Student: A leucine on one of the target's helices sits among a cluster of nonpolar binder side chains. The target is a HicB family antitoxin from a type II toxin-antitoxin system of Peribacillus, and the design is a 92-residue minibinder.

Target sequence: MPIYQFYALIEPRDDSFFVKFPDIESCFTEGTTLSEAVNLAEETLGVYLSFCEDERAEIPKASPLNQMEVIQGTSLVLVQVNTDHFKGRT

Starting design: SSEERFLRAARRYLEEVRRRNPRLGRVVEEVMREYGITEDQMAIMLLIASAALEMGIDVEIYPVDMPPESYERFGEASRRVQEAMRRERRRQ

Backbone model:
Amino acid sequence: MPIYQFYALIEPRDDSFFVKFPDIESCFTEGTTLSEAVNLAEETLGVYLSFCEDERAEIPKASPLNQMEVIQGTSLVLVQVNTDHFKGRT
Amino acid sequence: SSEERFLRAARRYLEEVRRRNPRLGRVVEEVMREYGITEDQMAIMLLIASAALEMGIDVEIYPVDMPPESYERFGEASRRVQEAMRRERRRQ
Repeated sequence: MPIYQFYALIEPRDDSFFVKFPDIESCFTEGTTLSEAVNLAEETLGVYLSFCEDERAEIPKASPLNQMEVIQGTSLVLVQVNTDHFKGRT
Repeated sequence: SSEERFLRAARRYLEEVRRRNPRLGRVVEEVMREYGITEDQMAIMLLIASAALEMGIDVEIYPVDMPPESYERFGEASRRVQEAMRRERRRQ
């Protein structure tokens, strides 16, 4: 129940790495380094989903990999979070 | 382009792995051969895996220009490469 997996799309930019979750329109972030972007992807997803749990809001449905659009210049990364690790961070 | 700069950084990282970490380099070559992964795909996979390892995050990595029929193969490759990277980190 508290463990979720969602695909993040990582797009290199001139001075940063943009990250979005295709299945969660409001869930996106940007890091100035790749390491920061990967960390923020996990943190942003975990905080978002933990908030959904706390508010008893509808949790978005994760699409399987074969439904993801391949976008040139980007990479897909399957991010796993345990929302128990993010309780109290909001 | 930003894509070209990212790929160049990834290529440099792969070259550094080959030069400075022979054990990891052997796993990389075996995975590329076994799973039919191109040099550029492996380079990107390694660079993102390195970032994830630095942050203590487990991920599956699917580099650019990967056709959908390759997805299962890439998931396995990603796990093998990341396990090898974790192993080498513990040795250091």

How do they fit together?

Tutor: That leucine is target L34, contacted by binder F6, L47, I48 and A51. Nearby, the binder's first strand pairs with a target strand through backbone hydrogen bonds, and its first helix reaches the loop around target D14. All structures and binding effects here are computed and would need experiments to confirm them. Each mutant is compared with the reference, meaning the best design so far.

Student: Binder A51 rests against target L34 and S35, and binder Y71 against target L65 and N66. What happens with A51G and Y71R together?

Tutor: Predicted binding is much weaker, and no reliable bound arrangement emerges. Glycine removes a methyl group and may loosen the helix, but the effects of the two substitutions cannot be separated.

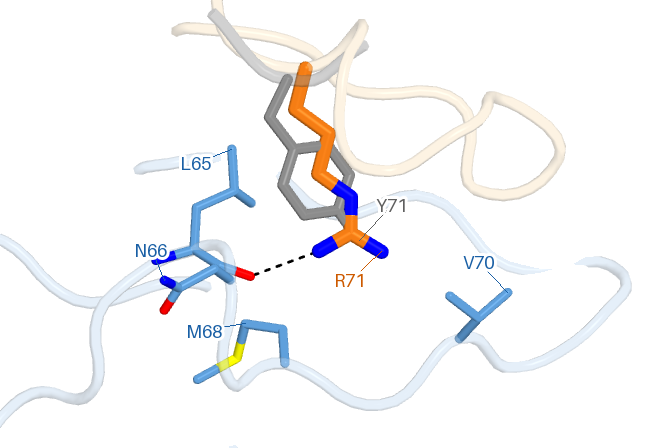
Binder Y71R is shown with target L65, N66, M68 and V70, with the old side chain gray, the new one orange and target residues blue. Each close-up shows one of several predicted models, with close polar atoms joined by dashes; the text follows the consensus of the predictions, so the two can differ.

Student: Binder Y62 touches target Y7, L65 and L76, and its backbone hydrogen-bonds to that of L76. How does Y62I fare?

Tutor: It is predicted to be strongly deleterious. Isoleucine keeps the backbone bond and the L65 contact but no longer packs against Y7 or L76. Binder E60 gains a hydrogen bond to target Y7, apparently too little to compensate. This broad patch probably needs the reach of an aromatic ring.

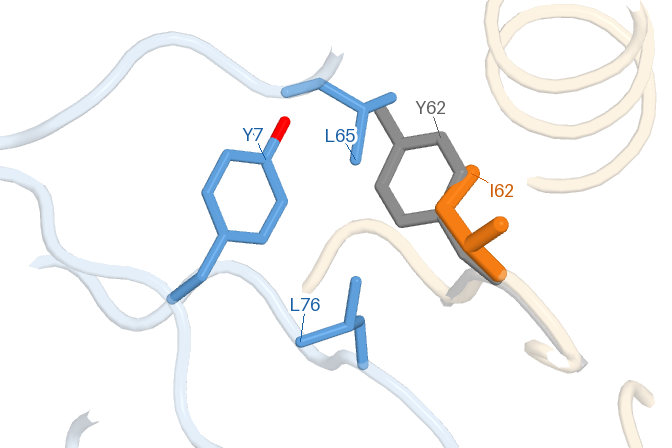
Binder Y62I is shown with target Y7, L65 and L76.

Student: At the start of the first helix, binder S2 touches target R13 and hydrogen-bonds to the backbone and side chain of D14. What about S2P?

Tutor: The substitution is predicted to be neutral, so serine stays. Proline gives up the hydrogen bonds and lies against target P12, R13 and D14. That packing may offset the loss, and proline is often tolerated where a helix begins.

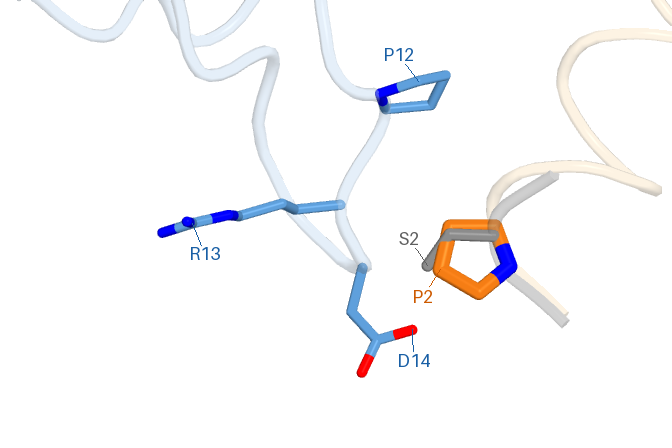
Binder S2P appears beside target P12, R13 and D14.

Student: Binder E3 contacts target G73, while binder E60 packs against target L78 and pairs with its backbone. What do E3N and E60F do?

Tutor: Together they are predicted to be very harmful. The binder cannot be placed with confidence, so there are no dependable contacts to show which substitution is responsible.

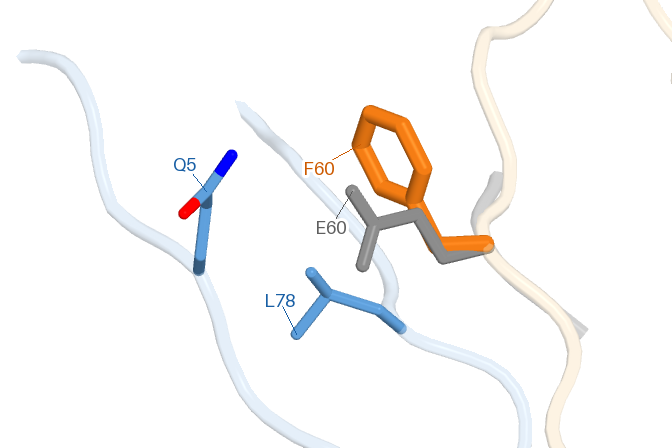
Binder E60F is drawn with target Q5 and L78.

Student: Binder F6 nestles against target P12, F17 and L34. Suppose F6W is combined with A51G, at the alanine touching target L34 and S35?

Tutor: Predicted binding is far weaker, with no convincing docked structure. A larger ring and a lost methyl could both disturb the packing around target L34, though this mutant isolates neither.

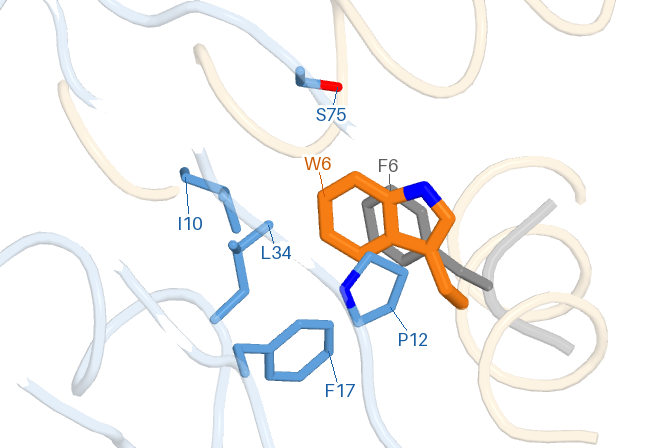
Binder F6W is shown among target I10, P12, F17, L34 and S75.

Student: Binder S70, in the fourth helix, has no consistent contact with the target. How does S70A compare?

Tutor: Predicted binding is essentially unchanged. Alanine makes no steady contact either, which probably explains the indifference. The starting design remains the reference.

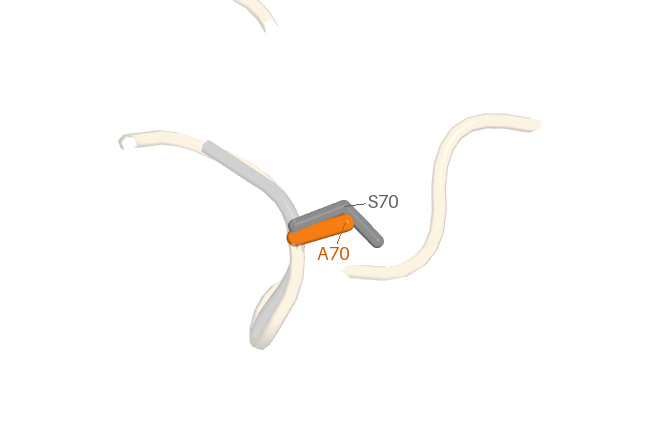
Binder S70A is shown with no target residue near enough to draw.

Student: Binder I57 sits in a loop against V38, N39 and E42 of a target helix. What does I57V do?

Tutor: It is predicted to be beneficial, and this mutant becomes the reference. Valine keeps target V38 and E42 but no longer touches N39. A shorter branched side chain may fit more comfortably against this partly polar surface, although the contacts alone do not explain the gain.

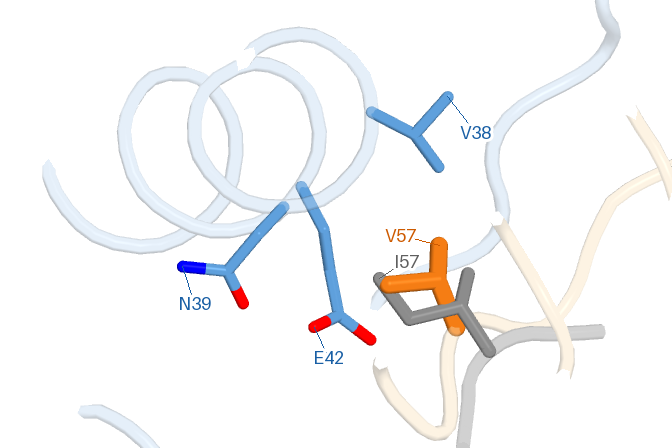
Binder I57V appears with target V38, N39 and E42.

Student: Binder E54 hydrogen-bonds to target S35, and binder Y62 covers target Y7, L65 and L76. What follows from E54L with Y62R?

Tutor: The pair is predicted to be severely deleterious, leaving the binding geometry uncertain. Leucine cannot make the side-chain hydrogen bond, and arginine brings a charge to a largely nonpolar patch. Either or both could be responsible.

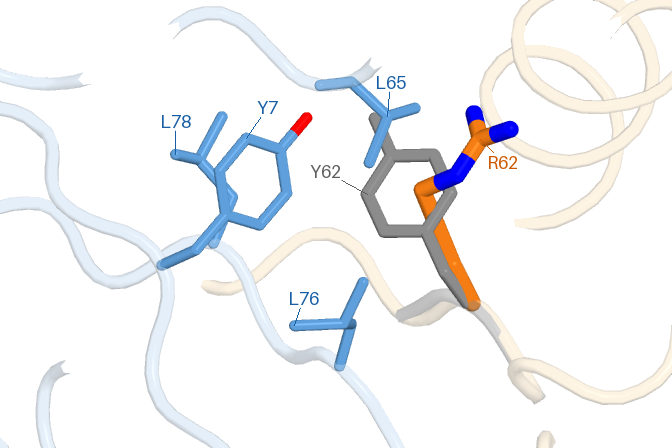
Binder Y62R is drawn with target Y7, L65, L76 and L78.

Student: Back in the fourth helix, binder Y71 leans on target L65 and N66. And Y71K alone?

Tutor: That is predicted to be harmless, though it does not replace the reference. Lysine loses N66, but still packs against L65 and adds a hydrogen bond to its backbone. The ring therefore seems dispensable. This casts suspicion on A51G in the earlier pairing with Y71R, although arginine need not behave like lysine.

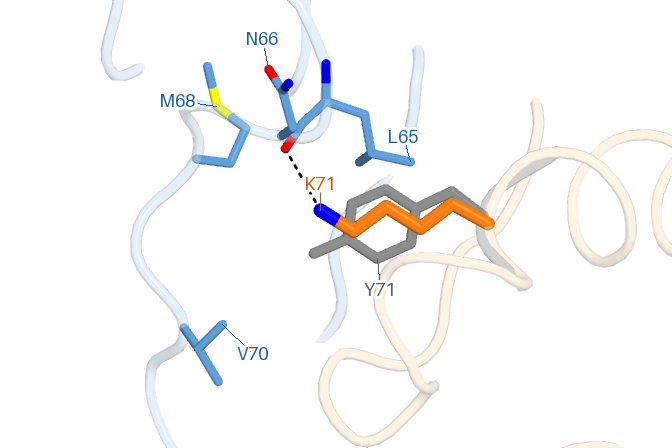
Binder Y71K is shown beside target L65, N66, M68 and V70.

Student: What if binder E54, the third-helix residue that hydrogen-bonds to target S35, stays polar through E54N?

Tutor: Predicted binding becomes much weaker. Asparagine only grazes S35, and the hydrogen bond is gone. It is shorter than glutamate and uncharged, so reach, charge or both seem to matter here.

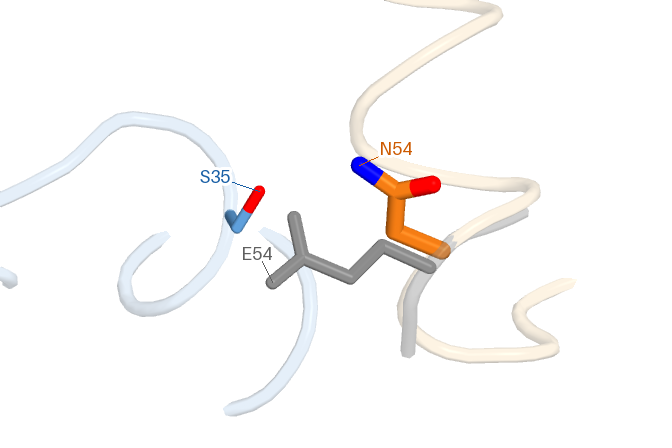
Binder E54N appears with target S35.

Student: In the same helix, binder L47 meets target L34. How does L47V turn out?

Tutor: It is predicted to be very harmful. Valine still touches L34, so no lost partner explains the drop. It may pack less snugly, and its branching close to the backbone is generally less favorable in a helix.

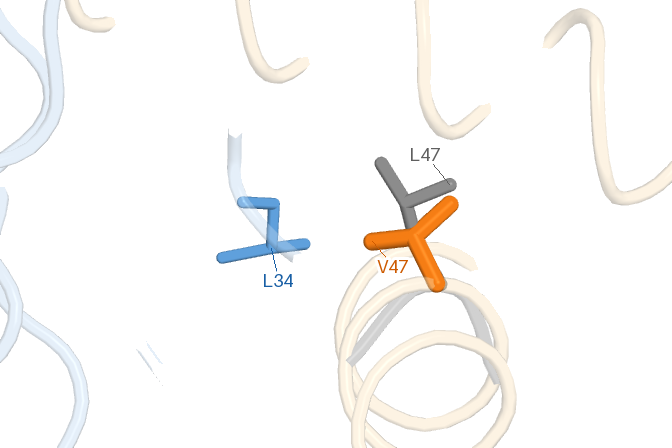
Binder L47V is shown next to target L34.

Student: In the current reference, binder E3 touches target G73 and binder I48 touches target V77. What about E3R with I48V?

Tutor: Predicted binding is weaker. R3 retains the G73 contact, while V48 only brushes target L34, S75 and V77. Elsewhere, binder P68 picks up target N66, binder Y71 loses it, and binder V64 loses target G73. Looser packing at binder position 48 is a plausible cause, but the charge reversal could also contribute.

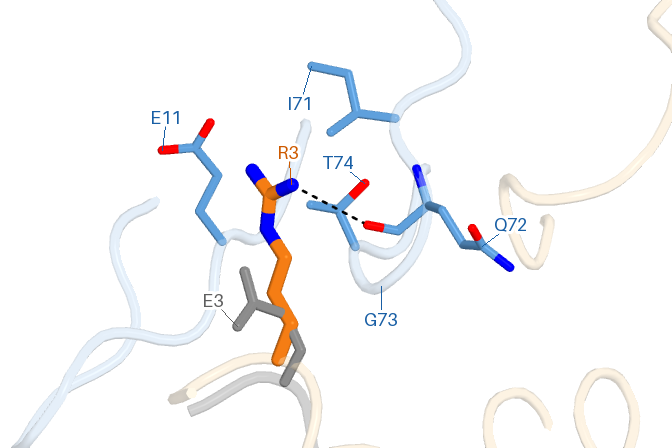
Binder E3R is drawn with target E11, I71, Q72, G73 and T74.

Student: Binder F6 sits against target P12, F17 and L34, whereas binder I61, in the strand, hardly reaches target L76. What comes of F6H with I61F?

Tutor: This mutant has far weaker predicted binding and no trustworthy placement on the target. Histidine may be too polar for its nonpolar neighbors, or phenylalanine may crowd the strand. Their contributions remain unresolved.

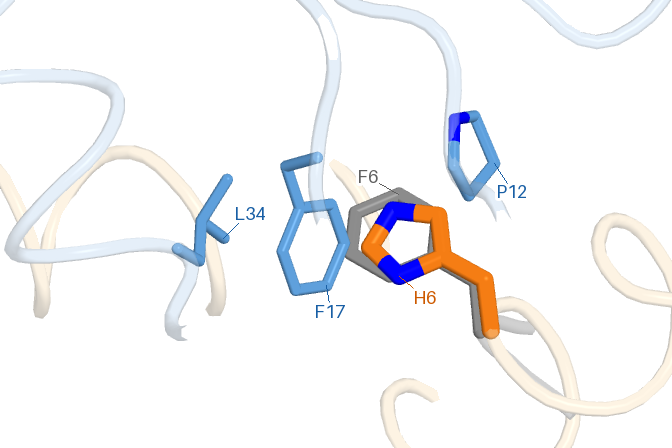
Binder F6H appears among target P12, F17 and L34.

Student: Binder E60 lies against target L78, and their backbones are hydrogen-bonded. What is the effect of E60P?

Tutor: It is predicted to be highly deleterious, and the complex is no longer well defined. Proline lacks the backbone amide hydrogen and restricts the chain's shape, so it probably disrupts the strand pairing.

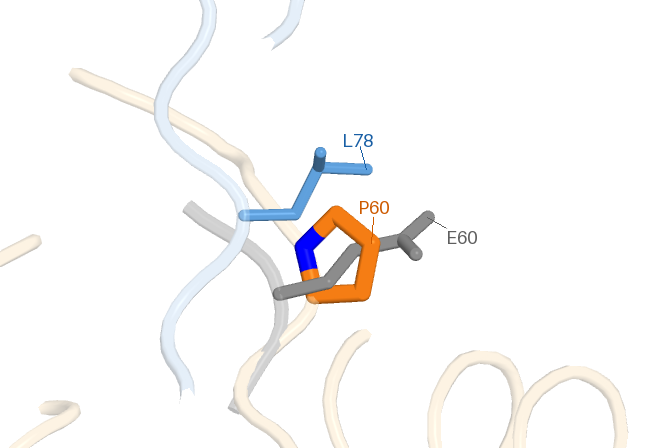
Binder E60P, overlaid on the earlier design's pose, is shown with target L78.

Student: Binder M55, in the third helix, contacts target S35 and N39, and binder V64, in a loop, contacts target G73 and T74. How do M55E and V64P fare together?

Tutor: Predicted binding is stronger, and both join I57V in the reference. E55 keeps the same partners, while P64 touches target S75 as well as G73 and T74. Glutamate may suit its polar neighbors, and proline may steady the loop in a useful shape. Neither can be credited individually.

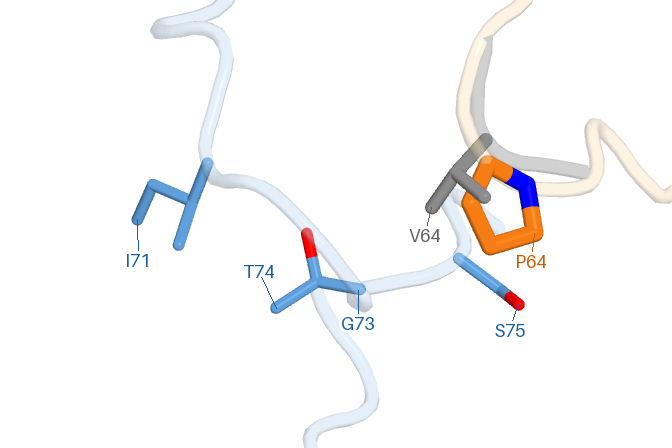
Binder V64P is drawn beside target I71, G73, T74 and S75.

Student: In this reference, binder S2 touches target P12 and R13 and hydrogen-bonds to D14. What does S2P do here?

Tutor: Once more it is predicted to be neutral and is not carried forward. Proline contacts target P12, R13 and D14 without the hydrogen bonds, suggesting that those bonds are replaceable.

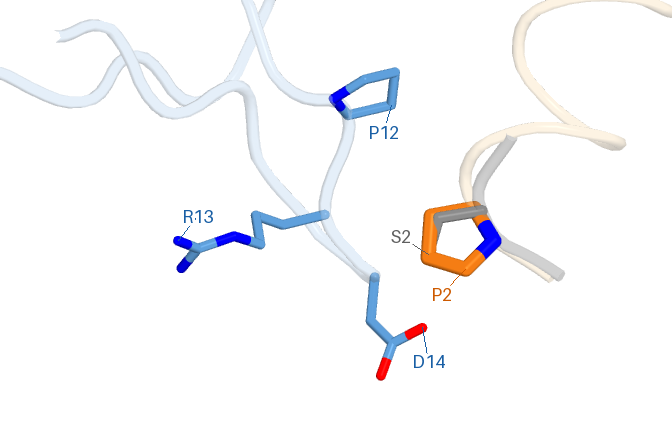
Binder S2P is shown with target P12, R13 and D14.

Student: And F6W by itself, where the binder's phenylalanine meets target P12, F17 and L34?

Tutor: It is predicted to be harmful. Tryptophan keeps those partners, but binder I48 shifts from target L34 to V77, hinting that the larger ring disturbs neighboring packing. The loss is milder than with A51G included, which again points toward the glycine, although the references differ.

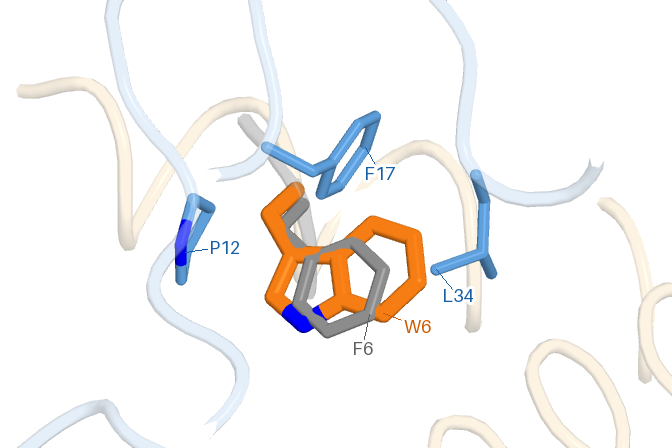
Binder F6W appears with target P12, F17 and L34.

Student: Which design comes out best overall?

Tutor: The one carrying M55E, I57V and V64P. Its predicted binding is much stronger than that of the starting design, and its interface is modelled with confidence.

Final design: SSEERFLRAARRYLEEVRRRNPRLGRVVEEVMREYGITEDQMAIMLLIASAALEEGVDVEIYPPDMPPESYERFGEASRRVQEAMRRERRRQ

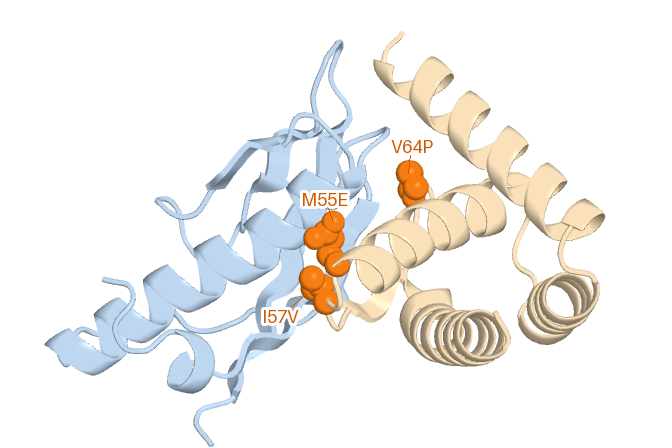
The final complex shows the target in pale blue and the binder in pale orange, with side chains that differ from the start as orange spheres.

Student: So what does this target want from a binder?

Tutor: The predictions favor closely fitted nonpolar packing around target L34, with phenylalanine over tryptophan at binder position 6 and leucine over valine at 47. Binder I48 and A51 also look worth keeping, though that evidence comes only from paired substitutions. Beside this cluster, binder position 54 appears to need a side chain such as glutamate that can hydrogen-bond to target S35.

Along the strand, they favor intact backbone pairing of binder positions 60 and 62 with target L78 and L76, and a tyrosine at 62 covering target Y7, L65 and L76. Valine is preferred to isoleucine at binder position 57, and glutamate at 55 with proline at 64 is favored as a pair. Binder positions 2, 70 and 71 tolerate the single substitutions tried.

The predictions argue against proline within the binder's paired strand, shorter side chains at 47 or 54, losing the ring at 62 and, less certainly, glycine at 51.